Scientist: The target is an inhibitor I9 domain-containing protein from Tremellales: MADKKVIMQFKKSASAEDKARIVDSLKAKGAQIHNDDNINSRIMPFISLTLPVDHYEGLKAECVDGSHSVVENLEEDQEMRIQA

The starting antibody Fv, numbered sequentially along each chain, is: VH: DVQLQESGPSLVKPSQTLSLTCSVTGDSVSSGLWSWIRKFPGNRLEYMGYVNYNGNTVYNPSLKSRISITRDTSKNQYYLDLNSVTTEDTATYYCANYLYSYWGQGTLVTVSA VL: DIVLTQSPATLSVTPGNSVSLSCRASQSVFSYFHWYQQKSHESPRLLIKYAKLSVSGIPSRFSGSGSGTDFTLSINSVETEDFGMYFCQQDLGPPGTFGGGTKLEIK

A model of the two together, with the target as the first chain:
Amino acid sequence: MADKKVIMQFKKSASAEDKARIVDSLKAKGAQIHNDDNINSRIMPFISLTLPVDHYEGLKAECVDGSHSVVENLEEDQEMRIQA
Amino acid sequence: DVQLQESGPSLVKPSQTLSLTCSVTGDSVSSGLWSWIRKFPGNRLEYMGYVNYNGNTVYNPSLKSRISITRDTSKNQYYLDLNSVTTEDTATYYCANYLYSYWGQGTLVTVSA
Amino acid sequence: DIVLTQSPATLSVTPGNSVSLSCRASQSVFSYFHWYQQKSHESPRLLIKYAKLSVSGIPSRFSGSGSGTDFTLSINSVETEDFGMYFCQQDLGPPGTFGGGTKLEIK
């Protein structure tokens, strides 16, 4: 099963309700939330999660475009890596 | 290419269970989202539910008491069971995947005494 | 449930002209929104994903715009093969829901 571990950064202006709706939708589609302690941070709201690769690619394209009203950025969470 | 094909009975009596199979080729039902959608007379589409890659299901709440979606990864198939049907369940039933990029051809199921 | 309202219900157009189809959501679906075409006796076909992203194999005359609650499908220079039903769909929910459709017909 192809999955990506990602950091999803939210816009600071996003309401807690809208962020919760995004997270609930992602869970329904098979995402696993690893850390949501900072989801309502005033400085940098984000979550850590695993997404199926197909969903990551679609959502990432939307973030690069800047068109997503709630999600600011989506980056692959490459844990501390020893270079191959 | 990915192909989906519905199979099952075209006529079901009221109060019985409607059972359909979606056979998938070109992709695995163990990855992605695999949906059932139906189209009523009059062109109204209804999302029925899906099974996702980890085997969990999400159902339309209006059907939750009557619907079951399952899969068999060894046969690369997934299934719809709709219990206690009435004539209002007469529709064309489609299986579909992912962002609904691939749809089966649809199968008309008539519920009639 | 999130209700999608499509307008107009029927749109008559002469081939070669451009049209826009509207879909409104009862609450924000952000960009979890897609457009489909369904011709008589065919399965639905995905035209636009995530409000405005292109889909492989779909002619470039189809484009989408909008986010949140108001979405538009544009068909630049309609061709005779474009006549049929058009549906919008949101998949933020559960459940995902469809609009009631717009019939595109020859004027």

All structures and binding outcomes here come from prediction, not measurement.

Is the mutant with VL S28H and Y32L worse at binding than the starting design?

Colleague: Yes, it is predicted to be worse. Originally, the VL Ser28 backbone hydrogen-bonds to target Arg21, and VL Tyr32 rests against target Ile22. The mutant cannot be placed reliably, so neither substitution can be singled out.

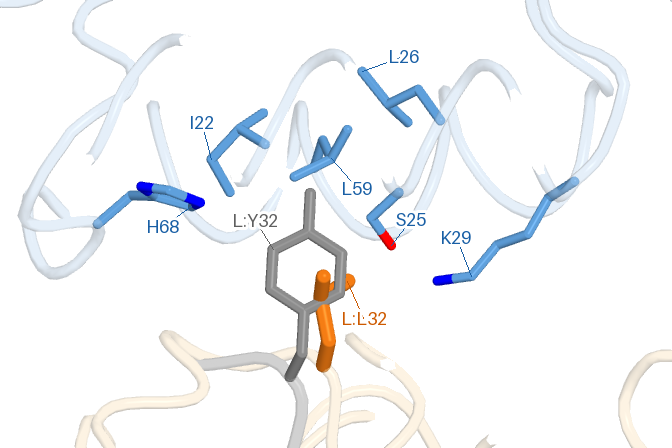
VL Y32L near target Ile22 and Leu26, with the old side chain gray, the new one orange and target residues blue. Throughout, dashed lines are the polar contacts of just the one model drawn; the text counts only contacts that most of the models share.

Scientist: Does the starting design bind better with VL F30Y?

Colleague: No, predicted binding is worse. VL Phe30 nestles among target Asp18, Ile22, His68 and Val70. Tyrosine's placement is uncertain, but this partly greasy site may have little room for a hydroxyl.

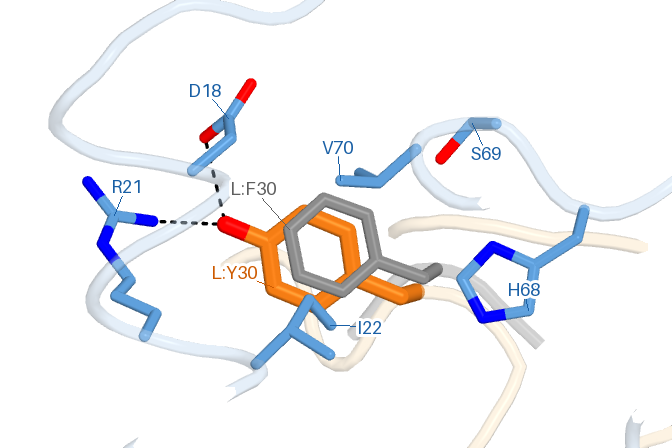
VL F30Y beside target Asp18, Ile22, His68 and Val70.

Scientist: What impact do VH Y53F and VL F30G have on binding strength?

Colleague: Predicted strength falls sharply, and no dependable pose emerges. VH Tyr53 lies against target Gly30 and Pro52 and hydrogen-bonds to the Gly30 backbone. Phenylalanine lacks its hydroxyl, while glycine removes the entire VL Phe30 ring. Either loss could matter.

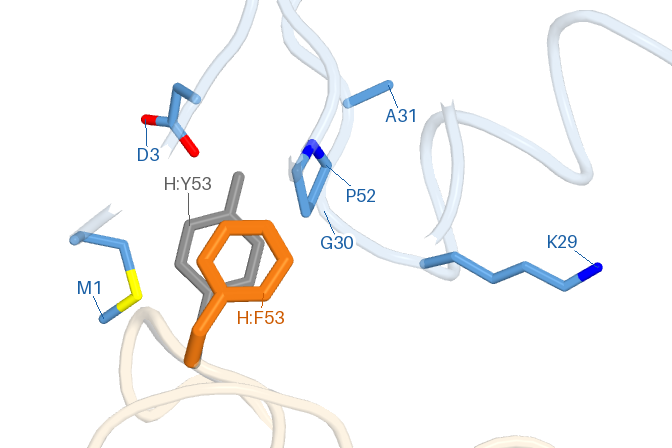
VH Y53F overlaid on the earlier design's pose, near target Gly30 and Pro52.

Scientist: What's VH L33K likely to do to binding?

Colleague: It is expected to diminish it greatly. VH Leu33 leans on target Lys29, so lysine would probably put two positive charges together, though the mutant's geometry is unresolved.

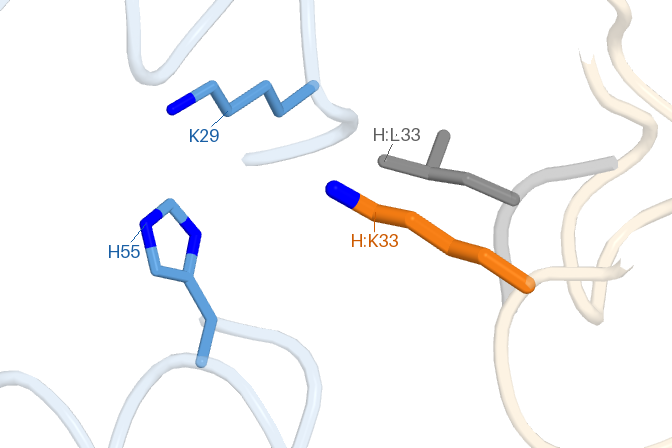
VH L33K near target Lys29 and His55.

Scientist: Does the mutant with VH L33F and Y98E retain less affinity than the starting design?

Colleague: Yes, it is predicted to retain less, with no trustworthy pose. Phenylalanine might crowd target Lys29, and glutamate might repel target Asp54, which VH Tyr98 touches. The starting design remains the best so far.

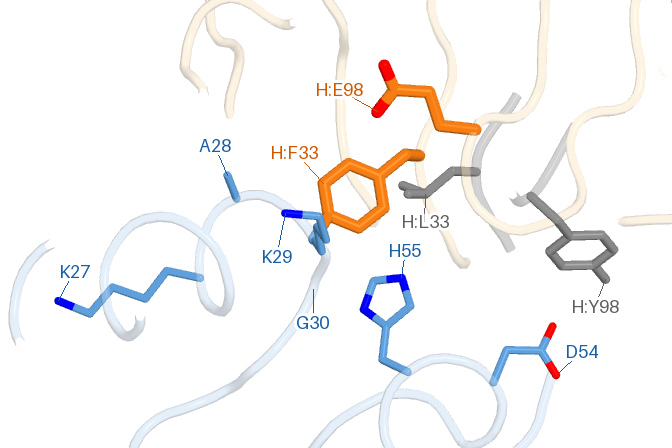
VH L33F and Y98E near target Lys29, Asp54 and His55.

Scientist: Do VH Y100G and VL Y32F favour or disfavour binding?

Colleague: They favour predicted binding, and both carry forward. VL Tyr32 meets target Ile22, whereas phenylalanine also reaches Leu26 and Leu59, suggesting that this hydrophobic patch prefers a ring without a hydroxyl. VH Tyr98 gains contact with target Lys29, and VL Leu92 with target Arg21 and Ile22, although VL Ser31 loses its hydrogen bond to target Glu62. VH position 100 makes no lasting contact either way, but could contribute indirectly.

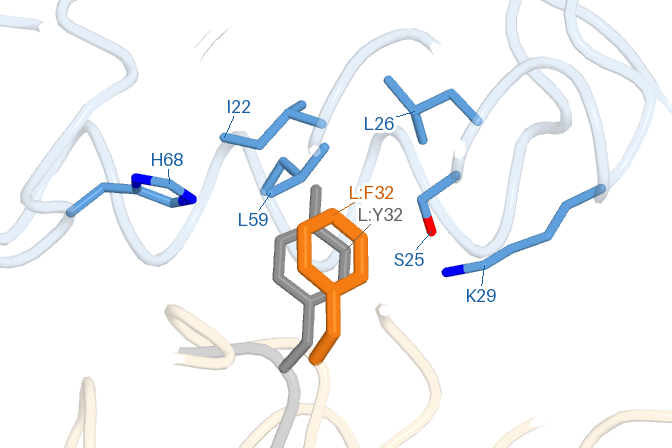
VL Y32F beside target Ile22, Leu26 and Leu59.

Scientist: Is the mutant adding VH L33N and VL G93D worse than the best design so far?

Colleague: No, it is predicted to bind better, and both stay. VH Asn33 replaces leucine's packing against target Lys29 with a hydrogen bond to that residue's backbone. VL Asp93 grazes target Arg21, offering an opposite charge where glycine had no stable contact. VH Asn52 also gains a hydrogen bond to the target Ala28 backbone, while VL Ser28 loses its bond to Arg21.

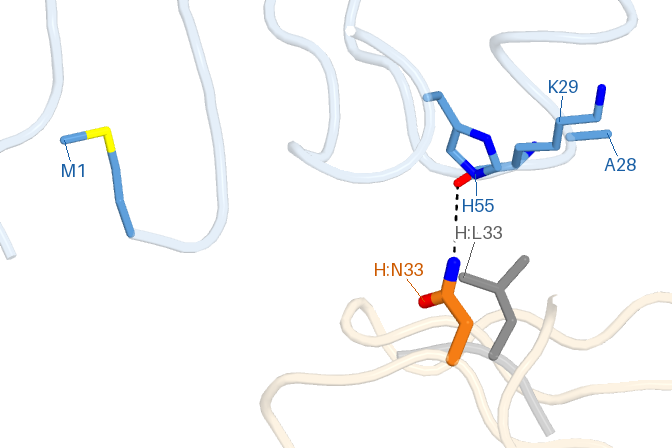
VH L33N near target Ala28 and Lys29.

Scientist: Does the antibody bind better with VL L92T?

Colleague: No, it is modelled as worse, so leucine stays. The backbone hydrogen bond to target Ser25 survives, but leucine's packing against target Arg21 disappears, as does the hydrogen bond from VL Gln27 to that arginine. Smaller, polar threonine may suit this spot poorly.

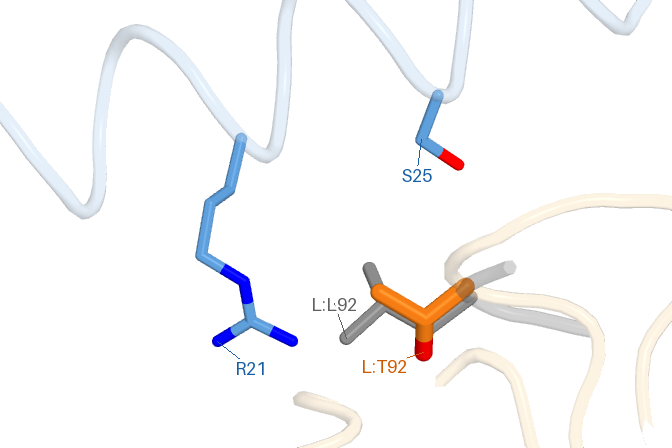
VL L92T beside target Arg21 and Ser25.

Scientist: How do VH N52L and Y53P, with VL A51V, affect binding strength?

Colleague: Computed strength increases, and all three are kept. The VH substitutions give up hydrogen bonds to the backbone of target Ala28 and Gly30: leucine only skims that stretch, and proline has no persistent contact. However, VL Val51 reaches target Glu62, which alanine did not, and VL Ser31 gains packing against Glu62 and a hydrogen bond to target His68. These gains may outweigh the losses, but no substitution is isolated.

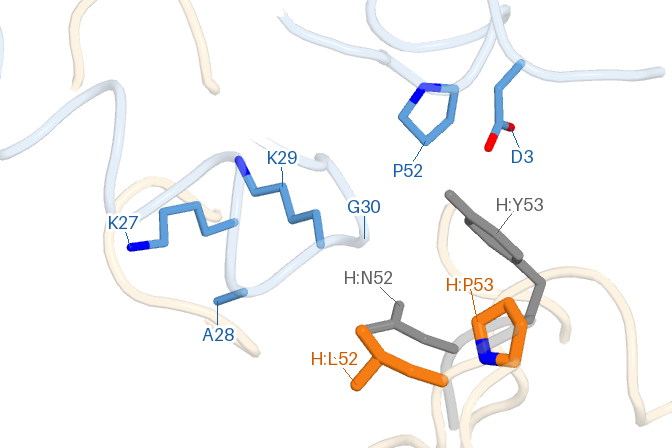
VH N52L and Y53P near target Ala28, Gly30 and Pro52.

Scientist: Does the mutant with VH V58I, VL F32L and VL L92M retain less affinity?

Colleague: Yes, predicted affinity drops, so none is kept. VL Phe32 sits against target Ile22, Ser25 and Leu26, whereas leucine merely brushes Ser25 and Lys29. VL Met92 keeps leucine's contacts and adds packing against target Ile22 and Ser25, and VH position 58 hardly reaches target Ala28 either way. Losing the ring seems the likeliest cause.

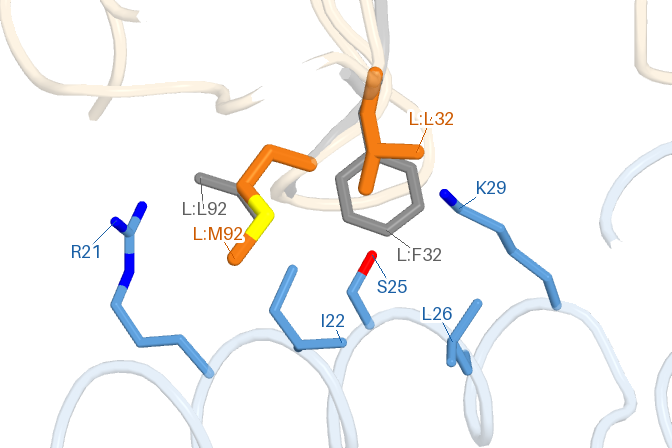
VL F32L and L92M near target Arg21, Ile22, Ser25 and Leu26.

Scientist: Do VH S30T, VL L92I and VL D93E favour or disfavour binding?

Colleague: Neither, by prediction, so the design stays as it is. Isoleucine preserves the contacts with target Arg21 and Ser25 and adds Ile22. VL Asp93 by now forms a salt bridge with Arg21, which glutamate also makes. VH position 30 has no steady partner in either form.

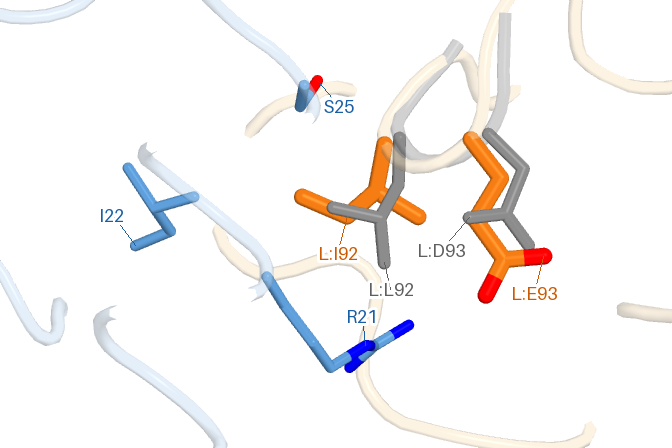
VL L92I and D93E beside target Arg21, Ile22 and Ser25.

Scientist: Is the mutant with VH Y98K, VL L53Y and VL D91S worse at binding?

Colleague: Yes, it is predicted to be far worse, and its placement is unreliable. Serine cannot make the salt bridge from VL Asp91 to target Lys29, and replacing VH Tyr98, which lies against target Lys29 and His55, could bring positive charge to the same spot. VL Leu53, touching target Glu57, also becomes bulkier. Disturbing the surroundings of Lys29 is a plausible explanation.

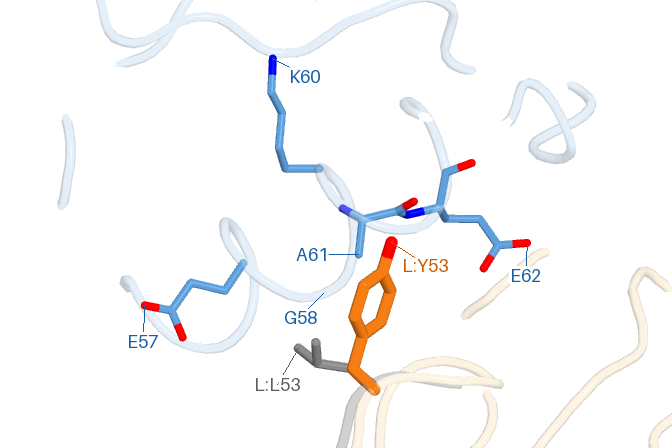
VL L53Y overlaid on the earlier design's pose, near target Glu57 and Ala61.

Scientist: Does the best design so far bind better with VH N33E?

Colleague: No, computed binding is worse. Asparagine's hydrogen bond to the target Lys29 backbone gives way to glancing contacts with target Met1, Lys29 and Pro52. A well-placed hydrogen-bond donor apparently matters more here than a charge opposite to the lysine's.

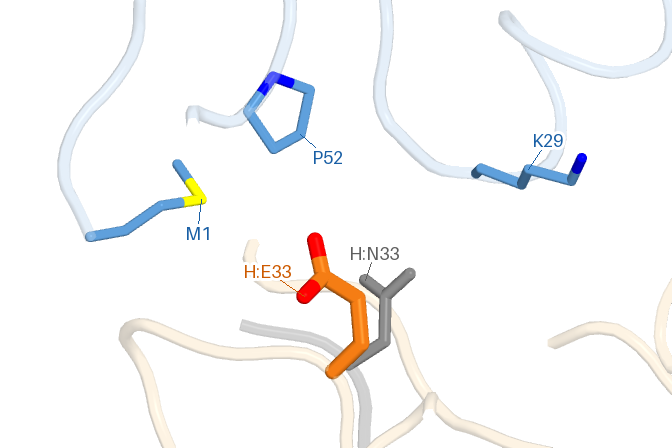
VH N33E near target Met1, Lys29 and Pro52.

Scientist: What is the impact of VH N56D on binding strength?

Colleague: Predicted strength is essentially unaffected, and asparagine stays. Neither residue engages the target consistently, so the added charge probably lies too far away to matter.

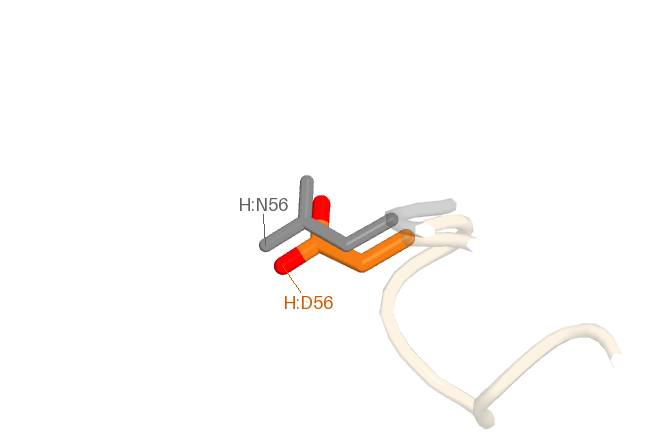
VH N56D, with no target residue close enough to draw.

Scientist: What are VH L52N and VL L53E likely to do to binding?

Colleague: They are expected to weaken it severely, and neither is kept. VH position 52 loses its light touch on target Lys27 through Gly30. VL Leu53 rests against target Glu57, but glutamate only grazes Gly58. Repulsion from target Asp54 and Glu57 could be responsible, though the two effects cannot be separated.

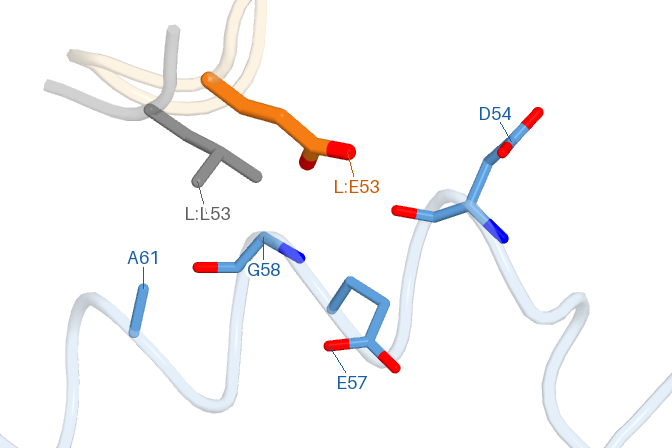
VL L53E near target Asp54, Glu57 and Gly58.

Scientist: Does the mutant with VL Y50F and L92V retain less affinity?

Colleague: No, modelled affinity is about the same, and neither is adopted. Phenylalanine loses tyrosine's hydrogen bond to target His55 but still covers His55 and Gly58, trading Leu59 for Asp54. Valine keeps the backbone bond to target Ser25 but, like threonine, loses contact with Arg21. That loss alone therefore may not explain threonine's result.

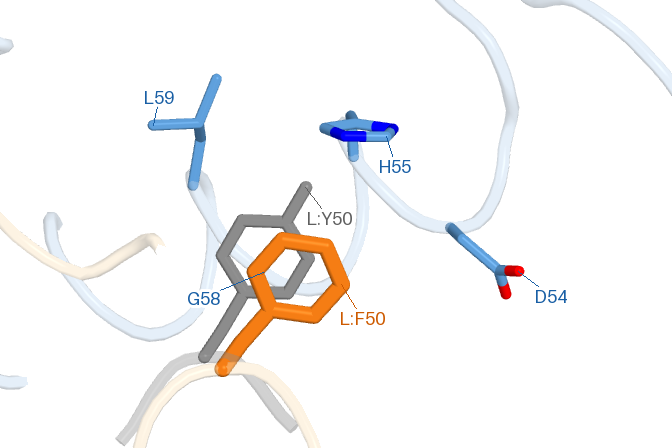
VL Y50F beside target Asp54, His55, Gly58 and Leu59.

Scientist: Does VL S28L favour or disfavour binding?

Colleague: It favours predicted binding and is kept. Neither serine nor leucine holds a target contact here, so direct interactions don't explain it. The loop may settle differently: the VL Phe30 backbone gains a hydrogen bond to target His68, VL Ser31 switches its bond from His68 to target Glu62, and VL Lys52 gains one to target Ser67.

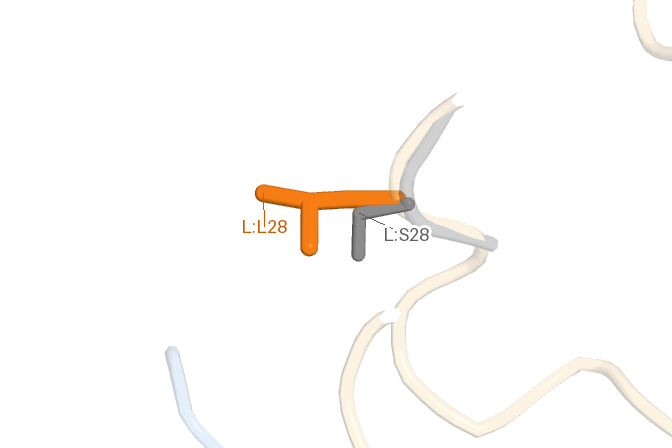
VL S28L, with no target residue near enough to show.

Scientist: Which design is best overall?

Colleague: This last mutant, predicted to bind far better than the start. It carries VH L33N, N52L, Y53P and Y100G, with VL S28L, Y32F, A51V and G93D: VH: DVQLQESGPSLVKPSQTLSLTCSVTGDSVSSGNWSWIRKFPGNRLEYMGYVLPNGNTVYNPSLKSRISITRDTSKNQYYLDLNSVTTEDTATYYCANYLGSYWGQGTLVTVSA VL: DIVLTQSPATLSVTPGNSVSLSCRASQLVFSFFHWYQQKSHESPRLLIKYVKLSVSGIPSRFSGSGSGTDFTLSINSVETEDFGMYFCQQDLDPPGTFGGGTKLEIK

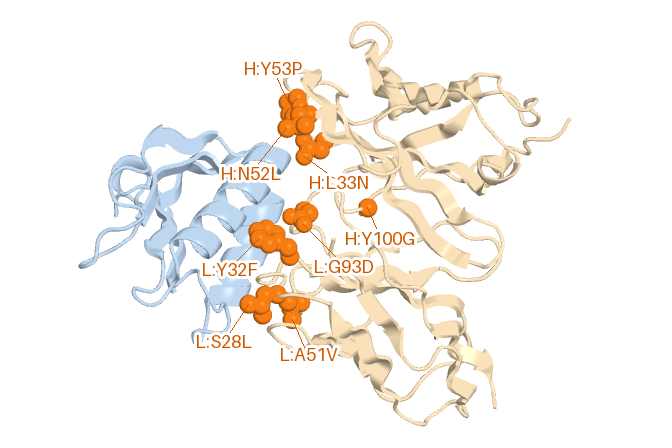
The whole final complex, with the target pale blue, the binder pale orange and side chains that differ from the start as orange spheres.

Scientist: What does this target want from a binder?

Colleague: The predictions favour phenylalanines at VL 30 and 32 around target Ile22, and a hydrophobic residue at VL 92, whose backbone bonds to target Ser25. Around target Lys29, they favour a neutral hydrogen-bond donor at VH 33, alongside VH Tyr98 and acidic VL Asp91. Either acid at VL 93 pairs with target Arg21, and either tyrosine or phenylalanine at VL 50 covers target His55.

The target's acidic Asp54, Glu57 and Glu62 are met by salt bridges from VL Lys49 and Lys52 and nonpolar contacts from VL Val51 and Leu53. Leucine at VL 28 seems to help indirectly.

Single substitutions argue against either charge at VH 33, tyrosine at VL 30 and threonine at VL 92. Combined mutants suggest, less firmly, avoiding smaller residues at VL 30 and 32, charge at VH 98, an acid at VL 53 and loss of the acid at VL 91.